An arginine projects from a helix of BolA, from Protostomia, between a pair of leucines on one side and a lysine on the other. This helix and a neighbouring strand form the site addressed by a 73-residue minibinder. All structures and outcomes here are computed from predicted interfaces, not measured.

Target sequence: MPVLQSQVENKLRERLDPIFLKVEDFSDGCGFKYNIFIVSKQFEGQSLLQRQRLVNEILKEEMNDIHALTQKCVTPEQWEKMVAENPDLAKQDQVQKPSDSTKKCEFHQH

Starting binder: PHVKDVEDFYLKEALIFYDKNGNPRVLVHFGIKMKSGEIFAMTRLMSESFAIKLRNGELSDEEFKEAMRRVLQ

Here is the predicted structure of the unmutated complex.
Amino acid sequence: MPVLQSQVENKLRERLDPIFLKVEDFSDGCGFKYNIFIVSKQFEGQSLLQRQRLVNEILKEEMNDIHALTQKCVTPEQWEKMVAENPDLAKQDQVQKPSDSTKKCEFHQH
Amino acid sequence: PHVKDVEDFYLKEALIFYDKNGNPRVLVHFGIKMKSGEIFAMTRLMSESFAIKLRNGELSDEEFKEAMRRVLQ
Repeated sequence: MPVLQSQVENKLRERLDPIFLKVEDFSDGCGFKYNIFIVSKQFEGQSLLQRQRLVNEILKEEMNDIHALTQKCVTPEQWEKMVAENPDLAKQDQVQKPSDSTKKCEFHQH
Repeated sequence: PHVKDVEDFYLKEALIFYDKNGNPRVLVHFGIKMKSGEIFAMTRLMSESFAIKLRNGELSDEEFKEAMRRVLQ
């Protein structure tokens, strides 16, 4: 995981205590670009603008290095509804490594 | 939808990015709740000054709503 992505994730966990966090890098060679999805009780009672304002303030230093950003900030209640409609959303499980990609898979040739 | 009939504006999503000149911009997807209860949504590329305030966490709710009113007019 790139250093900037780790920094973003660490700050979000520290300040928002999220029950679910996904930071997706969708860079296309122009710089670091992230889609951020956050579930936190701290968003209760706040409009989406207020939630994004809080996140942007938390990431103020990292914003200098982020070339593009979107974010989706929801409450646990909103999250439950989303998962009920699409359970796959809760699977932020791991890289699937198992297959011991032992075979020098091209993706691991580095 | 006519501005005088709007009950509220609210943010749905924002894409913050840098344009070809290195200036911050934001593409705002916002909702419009009419006094009738009807819901609309629009997407607009906002000014650099708006984008800077949004990115820095300095855009107030009132500034957001005023900007959306201007877009709708």

Initially, the binder's first strand pairs with the target, I16 and Y18 making backbone hydrogen bonds to target L69 and H67. Binder L11 and F64 meet target L49, while binder L59 and D61 engage the arginine, R53. Each design is compared with the incumbent, the best one so far.

## Design 1: F17->Y

F17->Y, in the binder's first strand, is expected to make little difference. Either ring rests on target A68, and the added hydroxyl finds no partner. Binder Y18 gains a hydrogen bond from its backbone to target H67, but the starting design remains the incumbent.

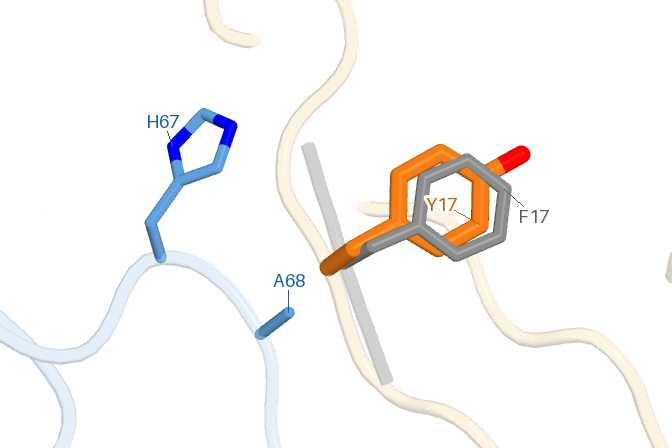
F17->Y, with the old side chain in gray, the new one in orange, and target H67 and A68 in blue. Here and below, any dashes link polar atoms that lie close in one sampled model; the discussion ignores those that don't recur across predictions.

## Design 2: Y18->K

At the next position, Y18->K is expected to help. Lysine gives up tyrosine's packing against target H67, keeps the backbone pairing, and adds a hydrogen bond to the backbone of target N64. Its flexible, charged side chain plausibly suits an exposed carbonyl at the end of a helix. K18 is carried forward.

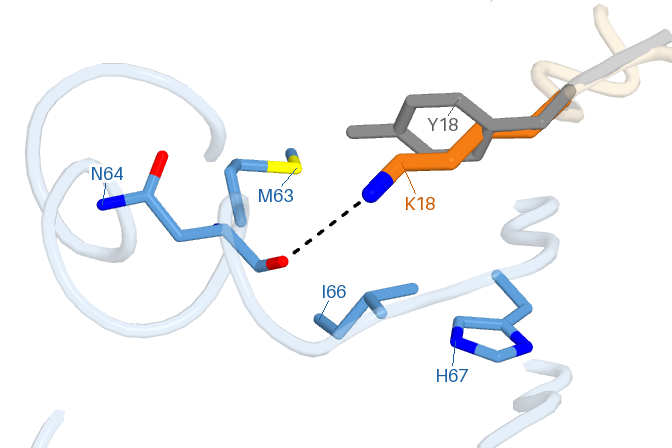
Y18->K beside target M63, N64, I66 and H67.

## Design 3: I16->Y

The strand substitution I16->Y is expected to hurt. The backbone bond to target L69 survives, but binder L11 loses contact with target L48. The larger ring may shift the strand against the target. I16 stays.

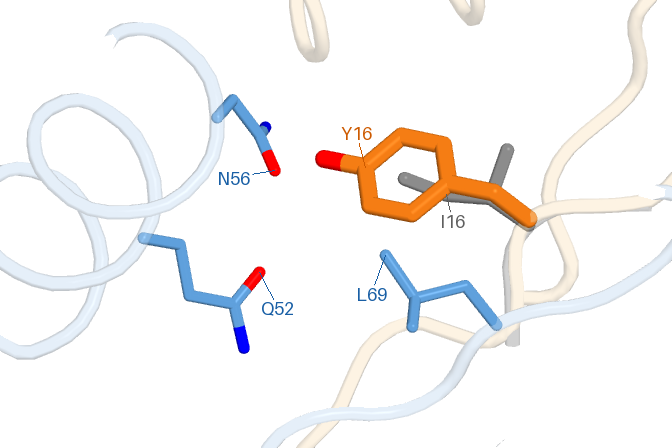
I16->Y with target Q52, N56 and L69.

## Design 4: L11->N and I16->H

Together, L11->N and I16->H are expected to hurt badly. In the incumbent, L11 lies against target L48, L49 and Q52, and I16 pairs with target L69. The variant cannot be placed reliably. Making two hydrophobic strand residues polar probably costs packing, though this design cannot apportion the blame. Both are dropped.

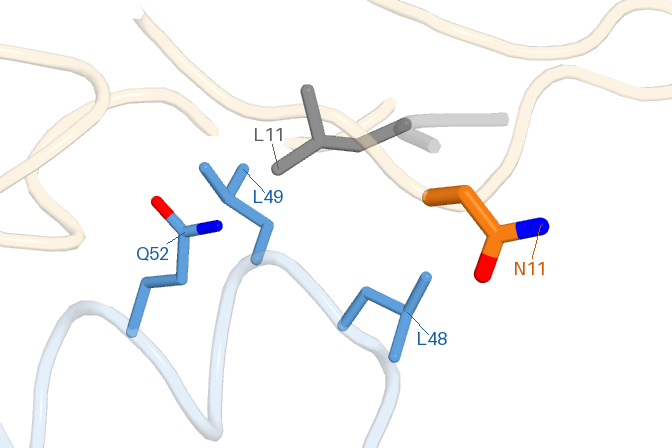
L11->N, overlaid on the incumbent's pose, near target L48, L49 and Q52.

## Design 5: L59->W

In the loop between the binder's helices, L59->W is expected to hurt. The leucine's backbone hydrogen-bonds to target R53, whereas the tryptophan variant has no dependable binding position. The bulky indole may disturb the loop that presents this backbone. L59 is retained.

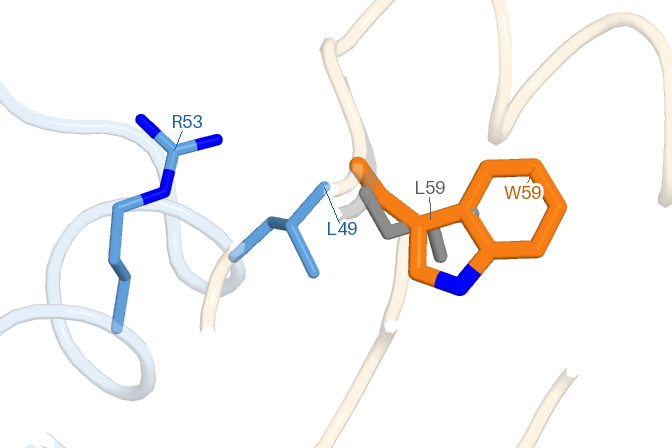
L59->W, superimposed on the incumbent's pose, with target L49 and R53.

## Design 6: L11->V

Shortening a strand side chain with L11->V is expected to hurt. Leucine reaches target L48, L49 and Q52, but with valine the binder's placement becomes uncertain. Valine is still hydrophobic, which suggests that reach matters here too. The incumbent stands.

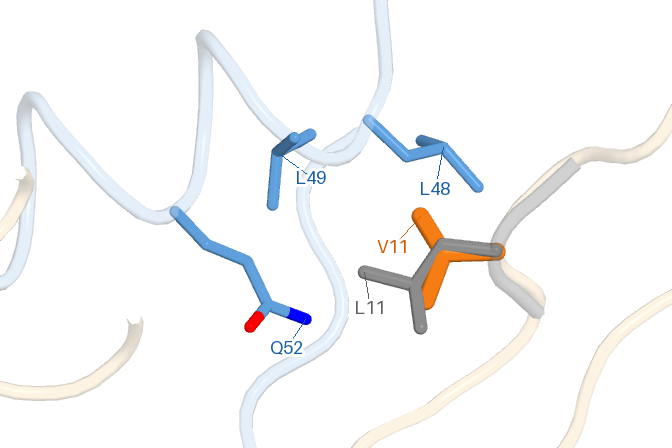
L11->V, laid onto the incumbent's pose, facing target L48, L49 and Q52.

## Design 7: A14->G

A14->G removes a single methyl group and is expected to hurt severely. The alanine only grazes target Q52, L69, T70 and Q71, and no trustworthy complex emerges with glycine. Such light contacts hardly explain the loss, so glycine's flexibility may be unsettling the first strand. A14 is kept.

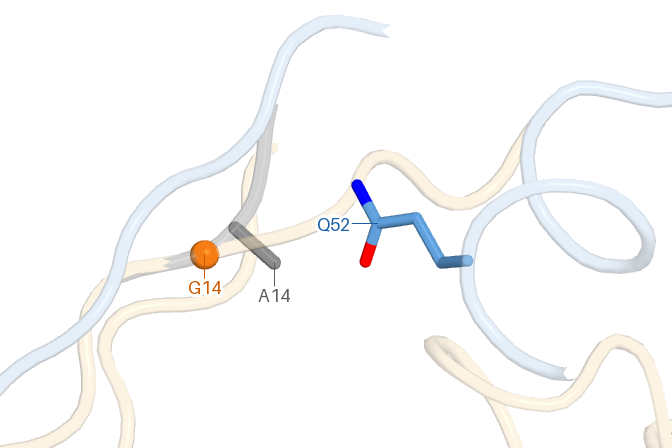
A14->G, overlaid on the incumbent's pose, beside target Q52.

## Design 8: D61->F

On the binder's second helix, D61->F is expected to hurt greatly. In the incumbent, the aspartate only brushes target S47, L49 and Q50, although in the starting model it hydrogen-bonds to Q50 and forms a salt bridge with R53. The variant's docking is unresolved. Losing a negative charge near the arginine is one possible cause, and added bulk is another. D61 remains.

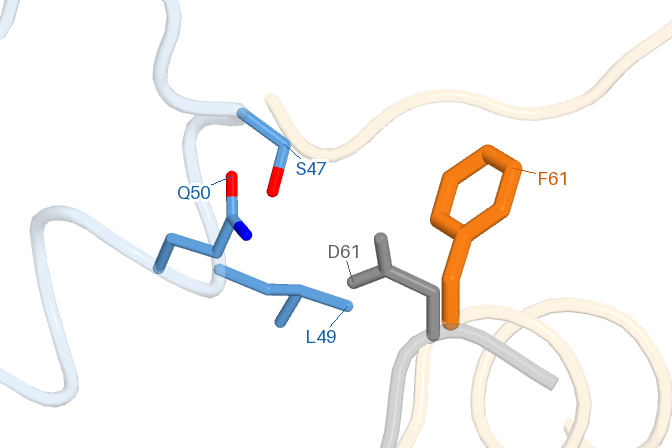
D61->F with target S47, L49 and Q50.

## Design 9: G57->N

Little change is expected from the loop substitution G57->N. Glycine bonds to target R53 through its own backbone, while asparagine bonds to the arginine's backbone and also leans against that residue. The extra contact brings no clear advantage, so G57 stays.

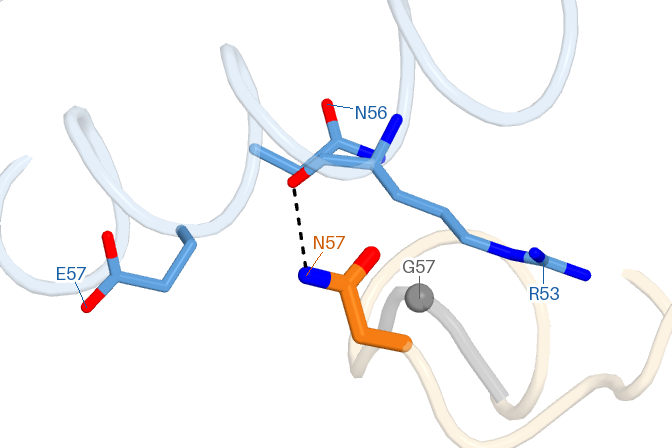
G57->N near target R53, N56 and E57.

## Design 10: L11->F and H29->E

The pairing of L11->F with H29->E is expected to help. Phenylalanine meets the same target residues as leucine, L48, L49 and Q52, and may cover them more fully. Position 29, on the binder's second strand, has no persistent target contact before or after. The ring is the more obvious explanation, but neither substitution is tested alone. Both enter the incumbent.

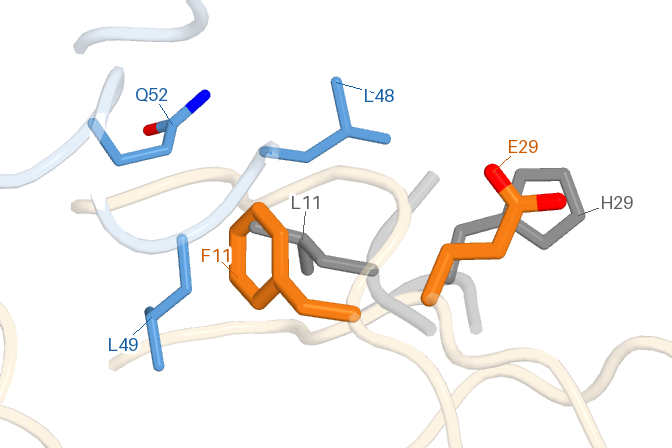
The L11->F and H29->E design, with target L48, L49 and Q52.

## Design 11: I16->R

Introducing a charge with I16->R is expected to hurt sharply. Isoleucine's backbone pairs with target L69, but the arginine variant finds no convincing fit. A long, charged side chain is probably hard to accommodate beside this hydrophobic part of the target. The substitution is discarded.

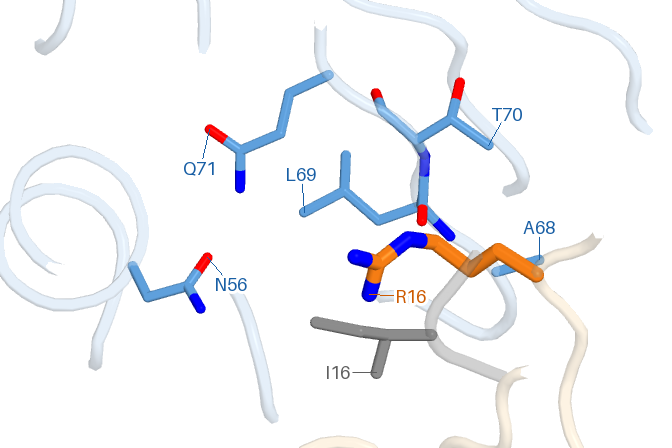
I16->R, placed on the incumbent's pose, among target N56, A68, L69, T70 and Q71.

## Design 12: I16->H

On its own, I16->H is expected to hurt a great deal. The complex becomes too uncertain to show whether pairing with target L69 survives. Tyrosine, arginine and histidine all fall short here, suggesting a need for isoleucine's compact, hydrophobic, strand-favoring shape. I16 is retained.

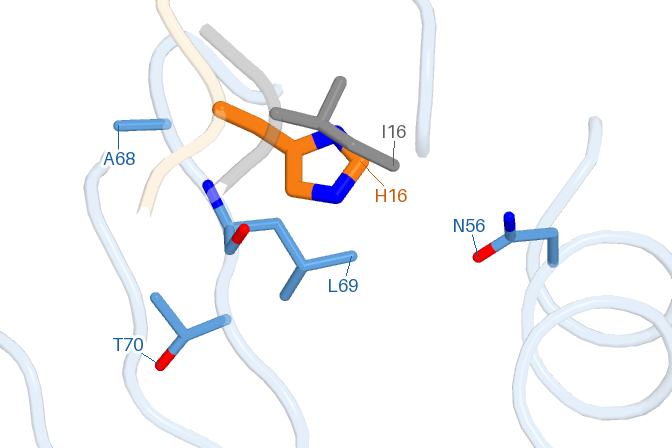
I16->H, superimposed on the incumbent's pose, with target N56, A68, L69 and T70.

## Design 13: L15->T

L15->T, in the first strand, is expected to be neutral. Packing against target T70 gives way to a hydrogen bond with it, and binder E13 now rests on T70 as well. The exchange appears roughly even, as might suit a threonine offering both a methyl and a hydroxyl. The incumbent keeps L15.

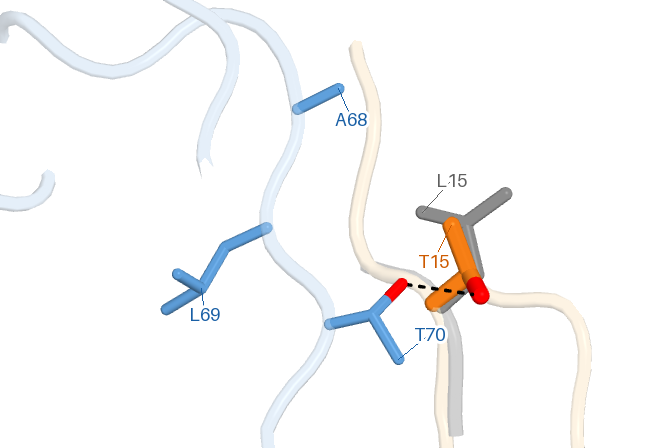
L15->T alongside target A68, L69 and T70.

## Design 14: E13->D

Trimming an acidic strand residue with E13->D is expected to help. Glutamate skims target Q71, and aspartate skims both Q71 and Q52. These faint contacts do not explain the gain. D13 is carried forward.

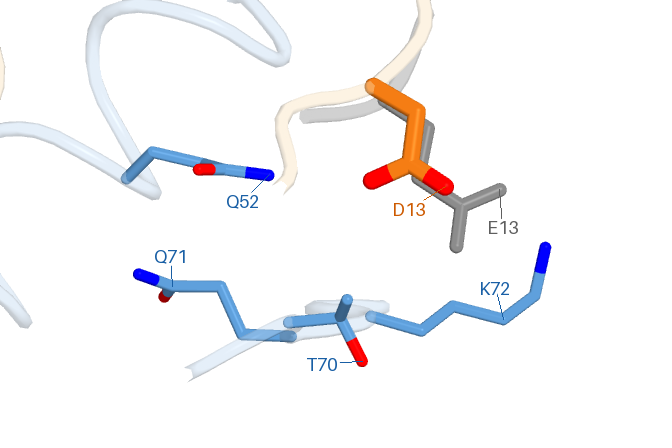
E13->D with target Q52, T70, Q71 and K72.

## Design 15: L54->F

In the binder's first helix, L54->F is expected to help. Both residues hydrogen-bond to target N56 through their backbone, and the differences appear elsewhere: binder D13 gains a hydrogen bond to target Q52, and binder I16 now nestles against target L69. The larger side chain may act indirectly, seating the strand more closely. This design becomes the incumbent.

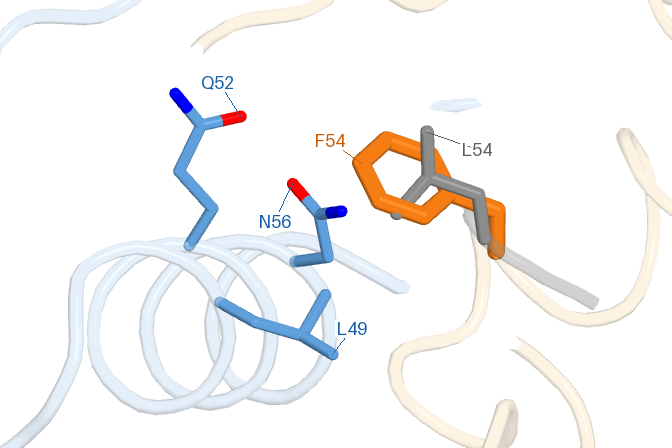
L54->F near target L49, Q52 and N56.

## Design 16: F17->L

No real change is expected from F17->L. The ring's packing against target A68 dwindles to glancing contacts with H67 and A68. Meanwhile, binder R55 trades a hydrogen bond to target N64 for one to the backbone of target I66. An aromatic residue seems dispensable at this strand position, but F17 stays.

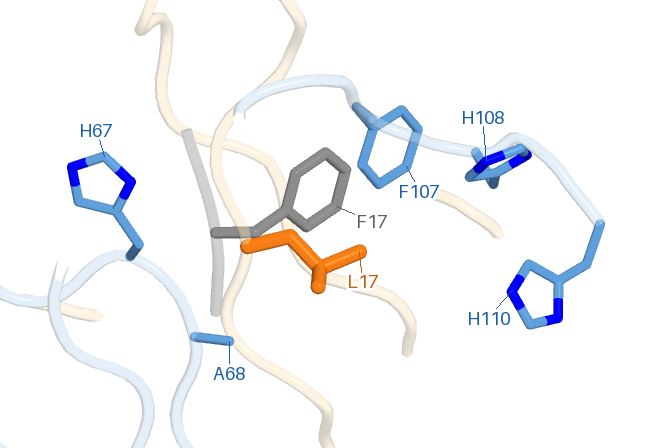
F17->L with target H67, A68, F107, H108 and H110.

## Design 17: E58->I

The loop substitution E58->I is expected neither to help nor to hurt. The salt bridge with target K60 disappears, and isoleucine makes no lasting contact in its place. Binder R55 also loses its bond to target N64, while binder F54 gains packing against target L49, which may compensate. E58 is kept.

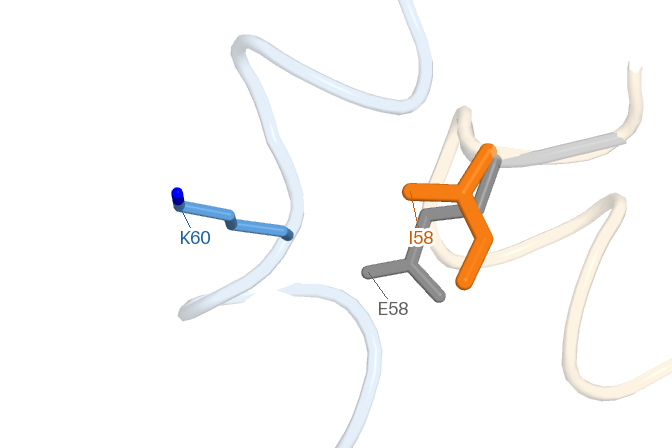
E58->I beside target K60.

## The resulting binder

Design 15 is the best overall, and its confidently modelled interface is predicted to be far better than that of the starting binder. It carries L11->F, E13->D, Y18->K, H29->E and L54->F.

Final binder: PHVKDVEDFYFKDALIFKDKNGNPRVLVEFGIKMKSGEIFAMTRLMSESFAIKFRNGELSDEEFKEAMRRVLQ

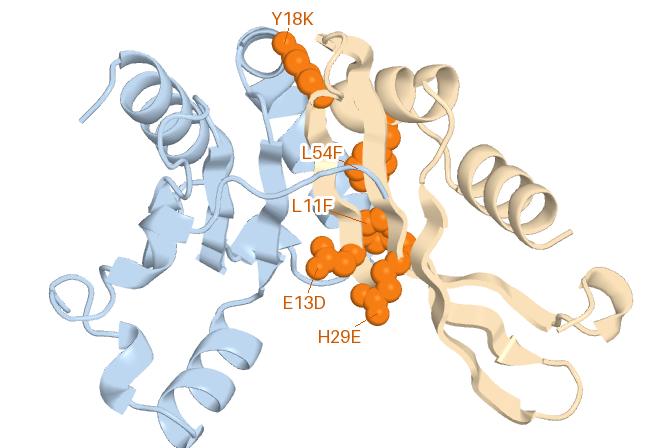
The whole final complex, with the target in pale blue, the binder in pale orange, and side chains that differ from the start as orange spheres.

## What BolA wants from a binder

The predictions favor a binder strand that pairs with target L69 and H67 through positions 16 and 18. They prefer isoleucine at 16, packed against target M63 and L69, and lysine at 18, reaching the backbone of target N64. Earlier in the strand, they favor alanine over glycine at 14, aspartate at 13 near target Q52, and a sizeable hydrophobic residue at 11 covering target L48, L49 and Q52. The case for phenylalanine there rests on a design that also carries E29.

Along the target helix, the favored arrangement has binder F54 bonded through its backbone to target N56, binder R55 engaging target M63 and N64, and binder F64 against target L49. Target R53 is held by the backbone of binder L59 and the negative charge of D61. Binder positions 15, 17, 57 and 58 tolerate the substitutions tried.

The predictions argue against tyrosine, histidine or arginine at binder position 16, a shorter side chain such as valine at 11, glycine at 14, tryptophan at 59, and phenylalanine in place of the acid at 61.